Interviewer: A tryptophan on a strand marks this site on our target, a peptidase A2 domain-containing protein from the Terrabacteria group.

The target sequence is: MGTFYWPLEVSSPDGSRWETVSALVDTGASHTVLPASMLRRLGVVPFRTVLYRIGDGRRVEREIGETKTRVNGLQATSIVVFGDEDIPPLLGAHTLQGILLVVDPVEERLVPTDALLL

The starting nanobody is: QVQLQESGGGLVQPGGSLRLSCAASGRTSSKDLMSWFRQAPGKEREFVAVATGSGGKTFYADSVQGRFTVSRDDAKNTVYLQMNSLKPEDTAVYYCAILKAPYYSPSDQYWGQGTQVTVSA

How should we read the comparisons?

Designer: Every structure and change in binding is a computational prediction, not an observation. Each mutant is built on, and compared with, the incumbent, the best design so far.

Interviewer: Is the mutant with threonine in place of Gln109, in CDR3, a poorer binder?

Designer: Yes, it is predicted to be poorer. Glutamine rests against the target's Val21, and the shorter threonine may lose that support, though the mutant has no reliable pose to inspect.

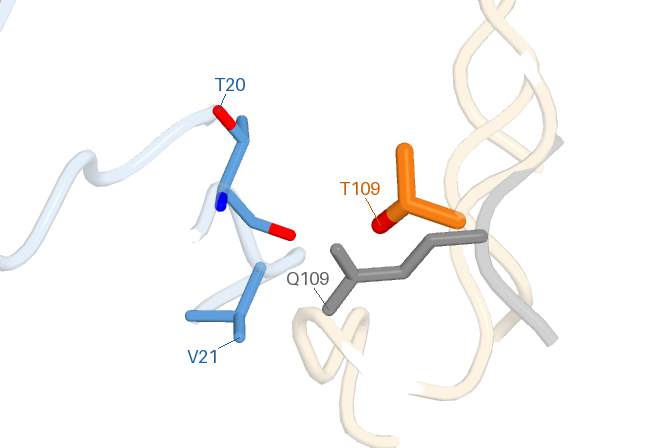
Threonine (orange) in place of Gln109 (gray), overlaid on the earlier pose, with target Thr20 and Val21 (blue). Dashes in these pictures mark polar contacts in a single prediction; some don't hold up in repeat predictions, and the text doesn't count them.

Interviewer: Is the binder improved by tyrosine in place of Phe59, in CDR2?

Designer: It appears not; predicted binding is about the same. Tyrosine keeps the contact with target Trp6, adds target Arg109, and hydrogen-bonds to the target backbone at Glu107 and Glu108. Those bonds may only repay the cost of displacing water. Phenylalanine stays.

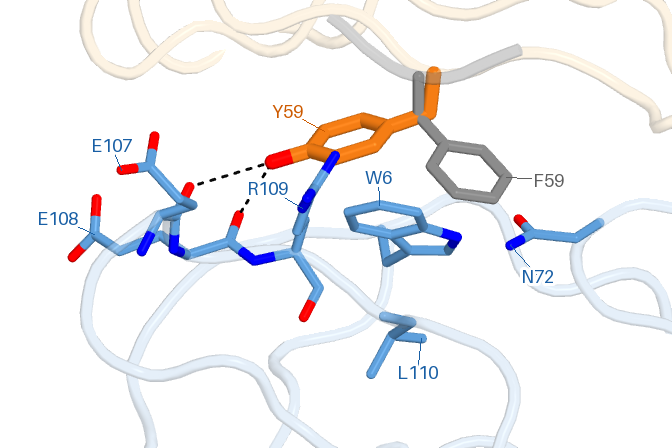
Tyrosine in place of Phe59, with target Trp6, Glu107, Glu108 and Arg109.

Interviewer: Does arginine in place of Lys57, in CDR2, make a stronger binder?

Designer: No, a weaker one is predicted. Lysine forms a salt bridge with target Glu107. Arginine keeps the charge but yields no dependable pose, so shape may matter too.

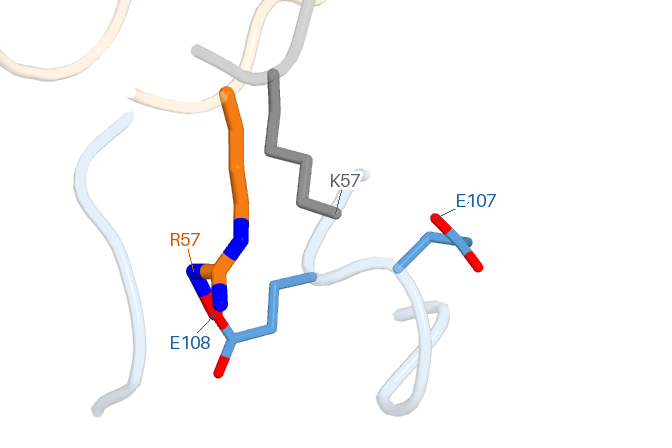
Arginine in place of Lys57, with target Glu107 and Glu108.

Interviewer: Does phenylalanine in place of Leu99, in CDR3, push affinity up or down?

Designer: Down, by prediction. Leucine fits against the target's Pro7, Thr20 and Ser22. The mutant's placement is uncertain; perhaps the ring is too bulky there.

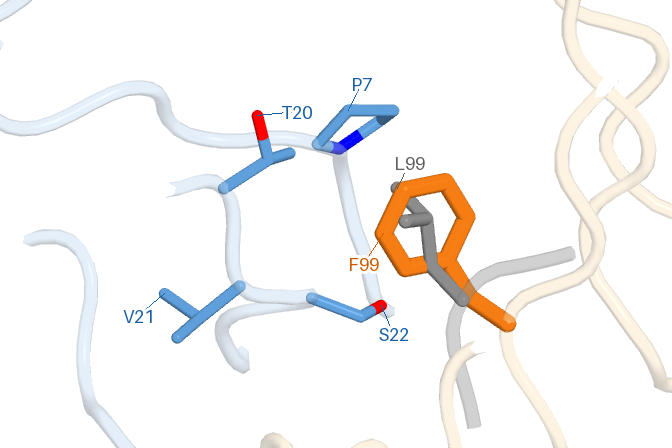
Phenylalanine in place of Leu99, with target Pro7, Thr20, Val21 and Ser22.

Interviewer: Is binding poorer with proline in place of Thr52 and arginine in place of Lys57, both in CDR2?

Designer: Yes, poorer as modelled. Threonine only grazes target Tyr5, lysine pairs with target Glu107, and the mutant cannot be placed reliably. Arginine already hurts alone, so this says little about proline.

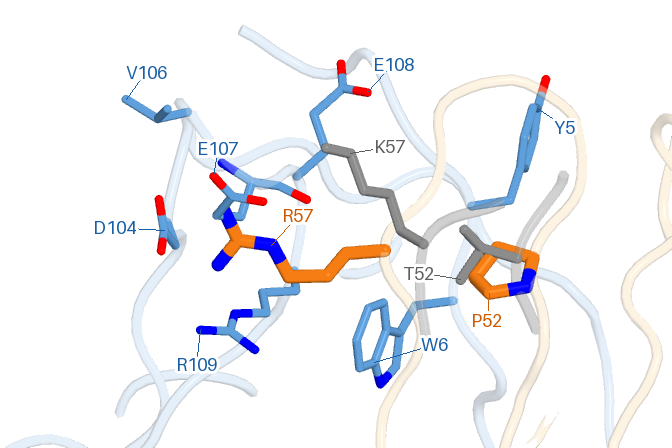
Proline in place of Thr52 and arginine in place of Lys57, overlaid on the earlier pose, with target Tyr5, Trp6 and Glu107.

Interviewer: Does isoleucine in place of Lys100, in CDR3, improve the binder?

Designer: It appears not; predicted binding worsens. Lysine hardly reaches target Ser22, and the mutant has no clear pose, so contacts don't explain the loss.

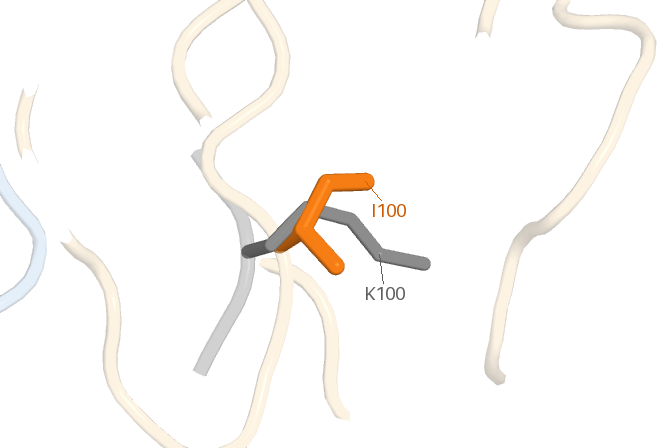
Isoleucine in place of Lys100, overlaid on the earlier pose.

Interviewer: Is the mutant with glycine in place of Ser107, in CDR3, stronger?

Designer: Yes, it is predicted to be stronger, and becomes the incumbent. Neither residue touches the target steadily. Glycine may let the loop bend more favorably, but that is inference.

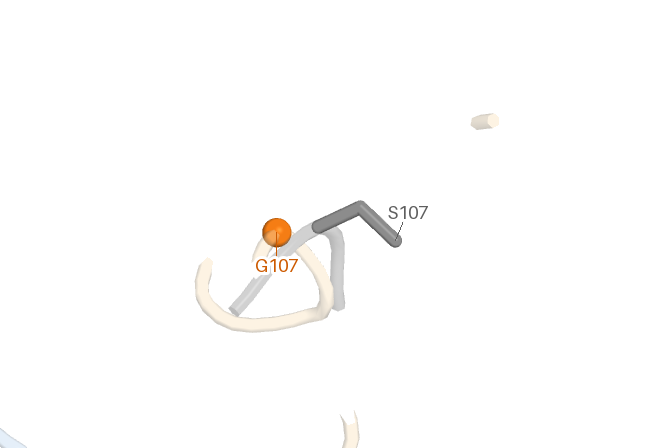
Glycine in place of the binder's Ser107.

Interviewer: Which way does affinity go with tryptophan in place of both Lys100 and Ala101, in CDR3?

Designer: Sharply down, in the prediction. Alanine sits against target Tyr5, while lysine skims target Ser22. No convincing pose emerges with the large rings; crowding is plausible, but neither can be blamed alone.

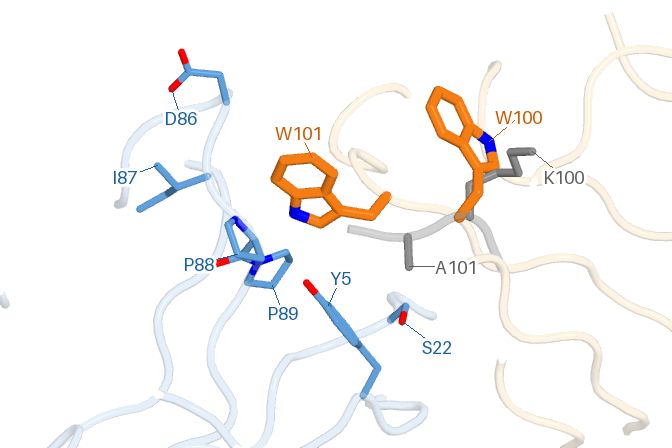
Tryptophan in place of both Lys100 and Ala101, with target Tyr5, Ser22 and Pro88.

Interviewer: Is binding poorer with threonine in place of Phe59, in CDR2, and lysine in place of Tyr104, in CDR3?

Designer: No, it is predicted to be far better, and both mutations carry forward. Threonine keeps phenylalanine's packing against target Trp6, though not Arg109. Tyrosine hydrogen-bonds to the target's Glu19 and Arg41 and lies against its Val21, Pro35, Met38 and Pro89; lysine merely brushes its Glu85.

Elsewhere, binder Lys57 gains a salt bridge to target Glu107, and backbone hydrogen bonds join binder Thr58 to target Arg109 and binder Lys100 to target Ser22, while binder Leu99 and Tyr103 lose some packing. The interface may settle differently, but neither mutation can take sole credit.

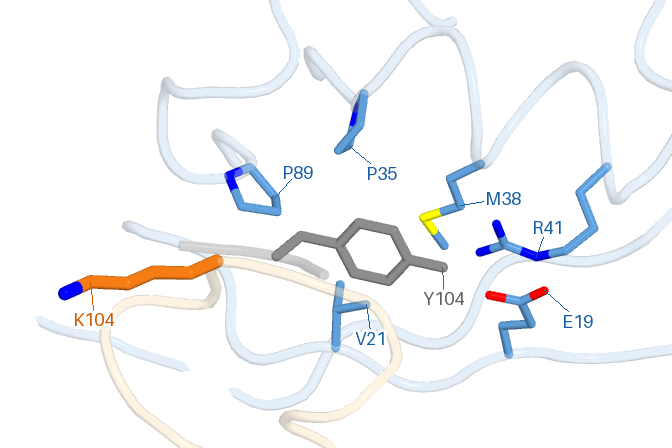
Lysine in place of Tyr104, with target Glu19, Val21, Pro35, Met38, Arg41 and Pro89.

Interviewer: Is the binder improved by glycine in place of Leu33, in CDR1?

Designer: It appears not; computed binding worsens greatly. Leucine spans the target's Tyr5, Trp6, Pro7 and Ser22. Glycine presumably leaves a hollow, although the mutant's pose is uncertain.

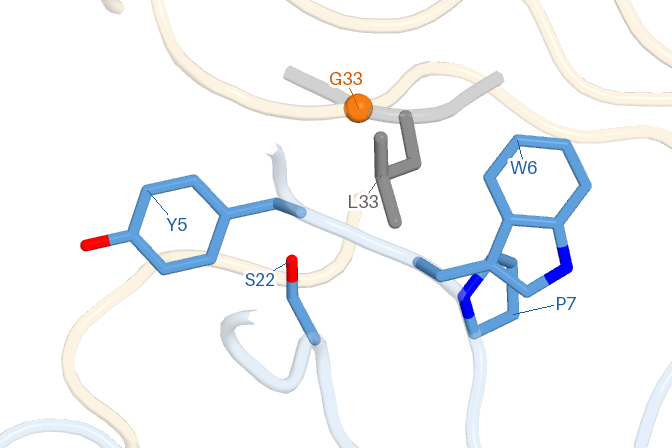
Glycine in place of Leu33, with target Tyr5, Trp6, Pro7 and Ser22.

Interviewer: On this incumbent, does threonine in place of Gln109 make a stronger binder?

Designer: Yes, stronger by prediction, and it is kept. Both residues now hydrogen-bond to the backbone of target Thr20, and with threonine, binder Leu99 regains contact with target Ser22. The same mutation hurts the starting design, so its value seems to depend on how the surrounding CDR3 sits.

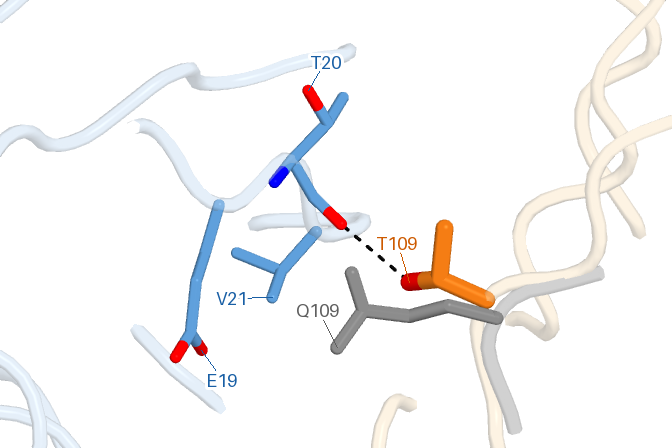
Threonine in place of Gln109, with target Glu19, Thr20 and Val21.

Interviewer: Is the mutant with lysine in place of Tyr103, in CDR3, a poorer binder?

Designer: Yes, poorer as modelled. The ring lies against target Val21 and Pro89, whereas lysine only grazes target Pro88. New contacts elsewhere, including framework hydrogen bonds to target Trp18 and Arg70, apparently cannot replace that nonpolar packing.

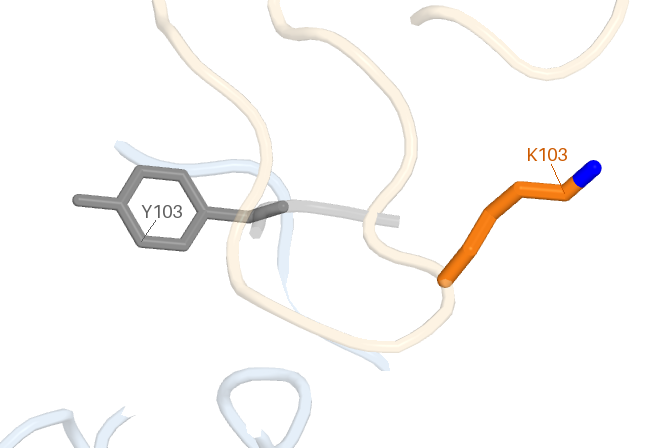
Lysine in place of Tyr103, with the earlier binder overlaid on the new pose.

Interviewer: Does proline in place of Thr52, on its own, improve the binder?

Designer: It appears so in the prediction, and this becomes the incumbent. Both residues touch target Trp6, but binder Lys57 gains a backbone-to-backbone hydrogen bond with target Glu107 and contact with target Arg109. Proline may hold CDR2 in a suitable shape.

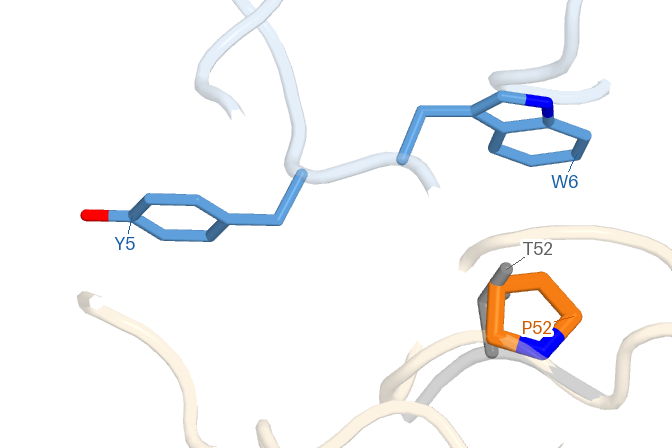
Proline in place of Thr52, with target Tyr5 and Trp6.

Interviewer: Is binding stronger with tyrosine in place of Leu33?

Designer: No, it is predicted to be far weaker, with no trustworthy pose. Taken with glycine, this suggests that the patch around target Trp6 and Pro7 needs something of leucine's size.

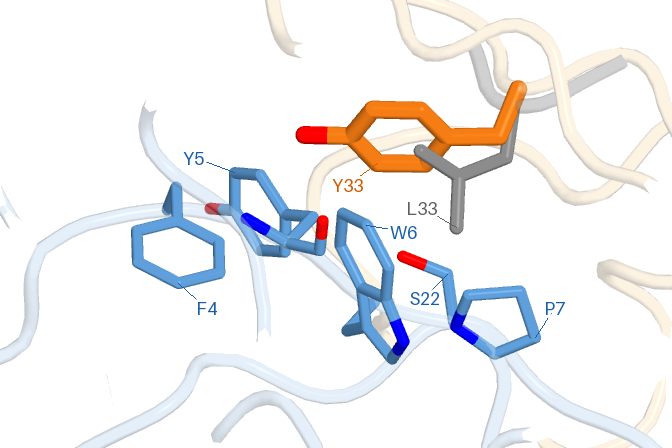
Tyrosine in place of Leu33, overlaid on the earlier pose, with target Tyr5, Trp6, Pro7 and Ser22.

Interviewer: Do glutamate in place of Lys57, in CDR2, and arginine in place of Pro106, in CDR3, push affinity up or down?

Designer: Far down, as computed. Glutamate loses lysine's backbone bond and puts negative charge beside target Glu107. Proline rests against target Arg41; arginine keeps that contact and forms a salt bridge with target Glu19, but brings positive charge near target Arg17 and Arg41. Binder Thr58 also loses its bond to target Arg109. Repulsion at either position could contribute.

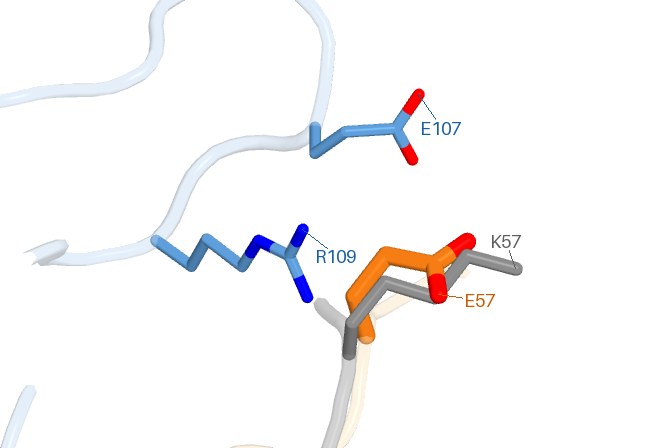
Glutamate in place of Lys57, with target Glu107 and Arg109.

Interviewer: Is the mutant with leucine in place of Lys57 a poorer binder?

Designer: Yes, far poorer by prediction, and its pose is unresolved. Lysine lies along target Glu107 and Arg109, where branched, uncharged leucine probably matches neither the shape nor the polarity.

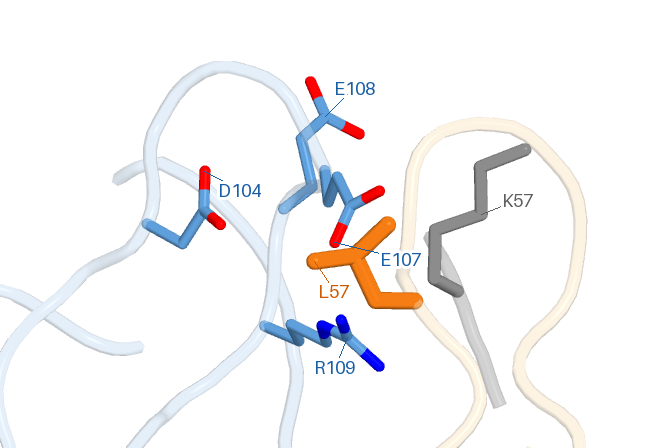
Leucine in place of Lys57, overlaid on the earlier pose, with target Asp104, Glu107, Glu108 and Arg109.

Interviewer: Which design is best overall?

Designer: The incumbent carrying Pro52, Thr59, Lys104, Gly107 and Thr109. It is predicted to bind far better than the start, with a confidently modelled interface.

Its sequence is: QVQLQESGGGLVQPGGSLRLSCAASGRTSSKDLMSWFRQAPGKEREFVAVAPGSGGKTTYADSVQGRFTVSRDDAKNTVYLQMNSLKPEDTAVYYCAILKAPYKSPGDTYWGQGTQVTVSA

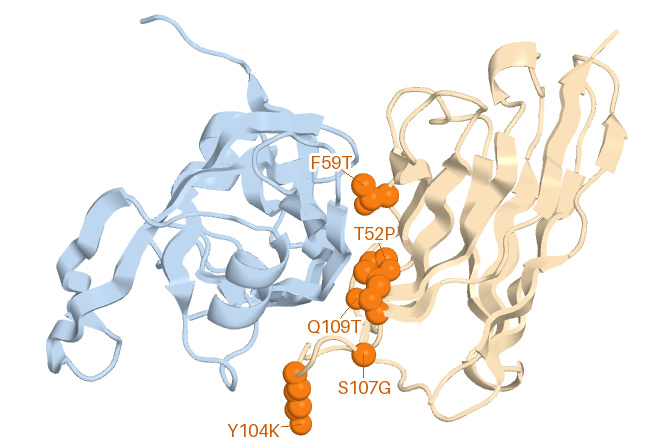
The final complex, with the target pale blue, the binder pale orange and side chains that differ from the start as orange spheres.

Interviewer: What does this target want from a binder?

Designer: The predictions favor medium-sized nonpolar side chains, binder Leu33 and Leu99, over the target's strands around Trp6, Pro7 and Ser22. In CDR2, they favor Pro52 against target Trp6 and Lys57 beside target Glu107. In CDR3, they favor aromatic Tyr103 against target Val21 and Pro89, flexible Gly107 and, in the remodelled loop, Thr109 bonding to the target backbone. Binder Thr59 and Lys104 are supported only as a pair.

They disfavor glycine or tyrosine at binder position 33, phenylalanine at 99, isoleucine at 100, paired tryptophans at 100 and 101, and replacing Lys57, even with arginine. Placing like charges near the target's Glu107 or Arg41 also looks best avoided.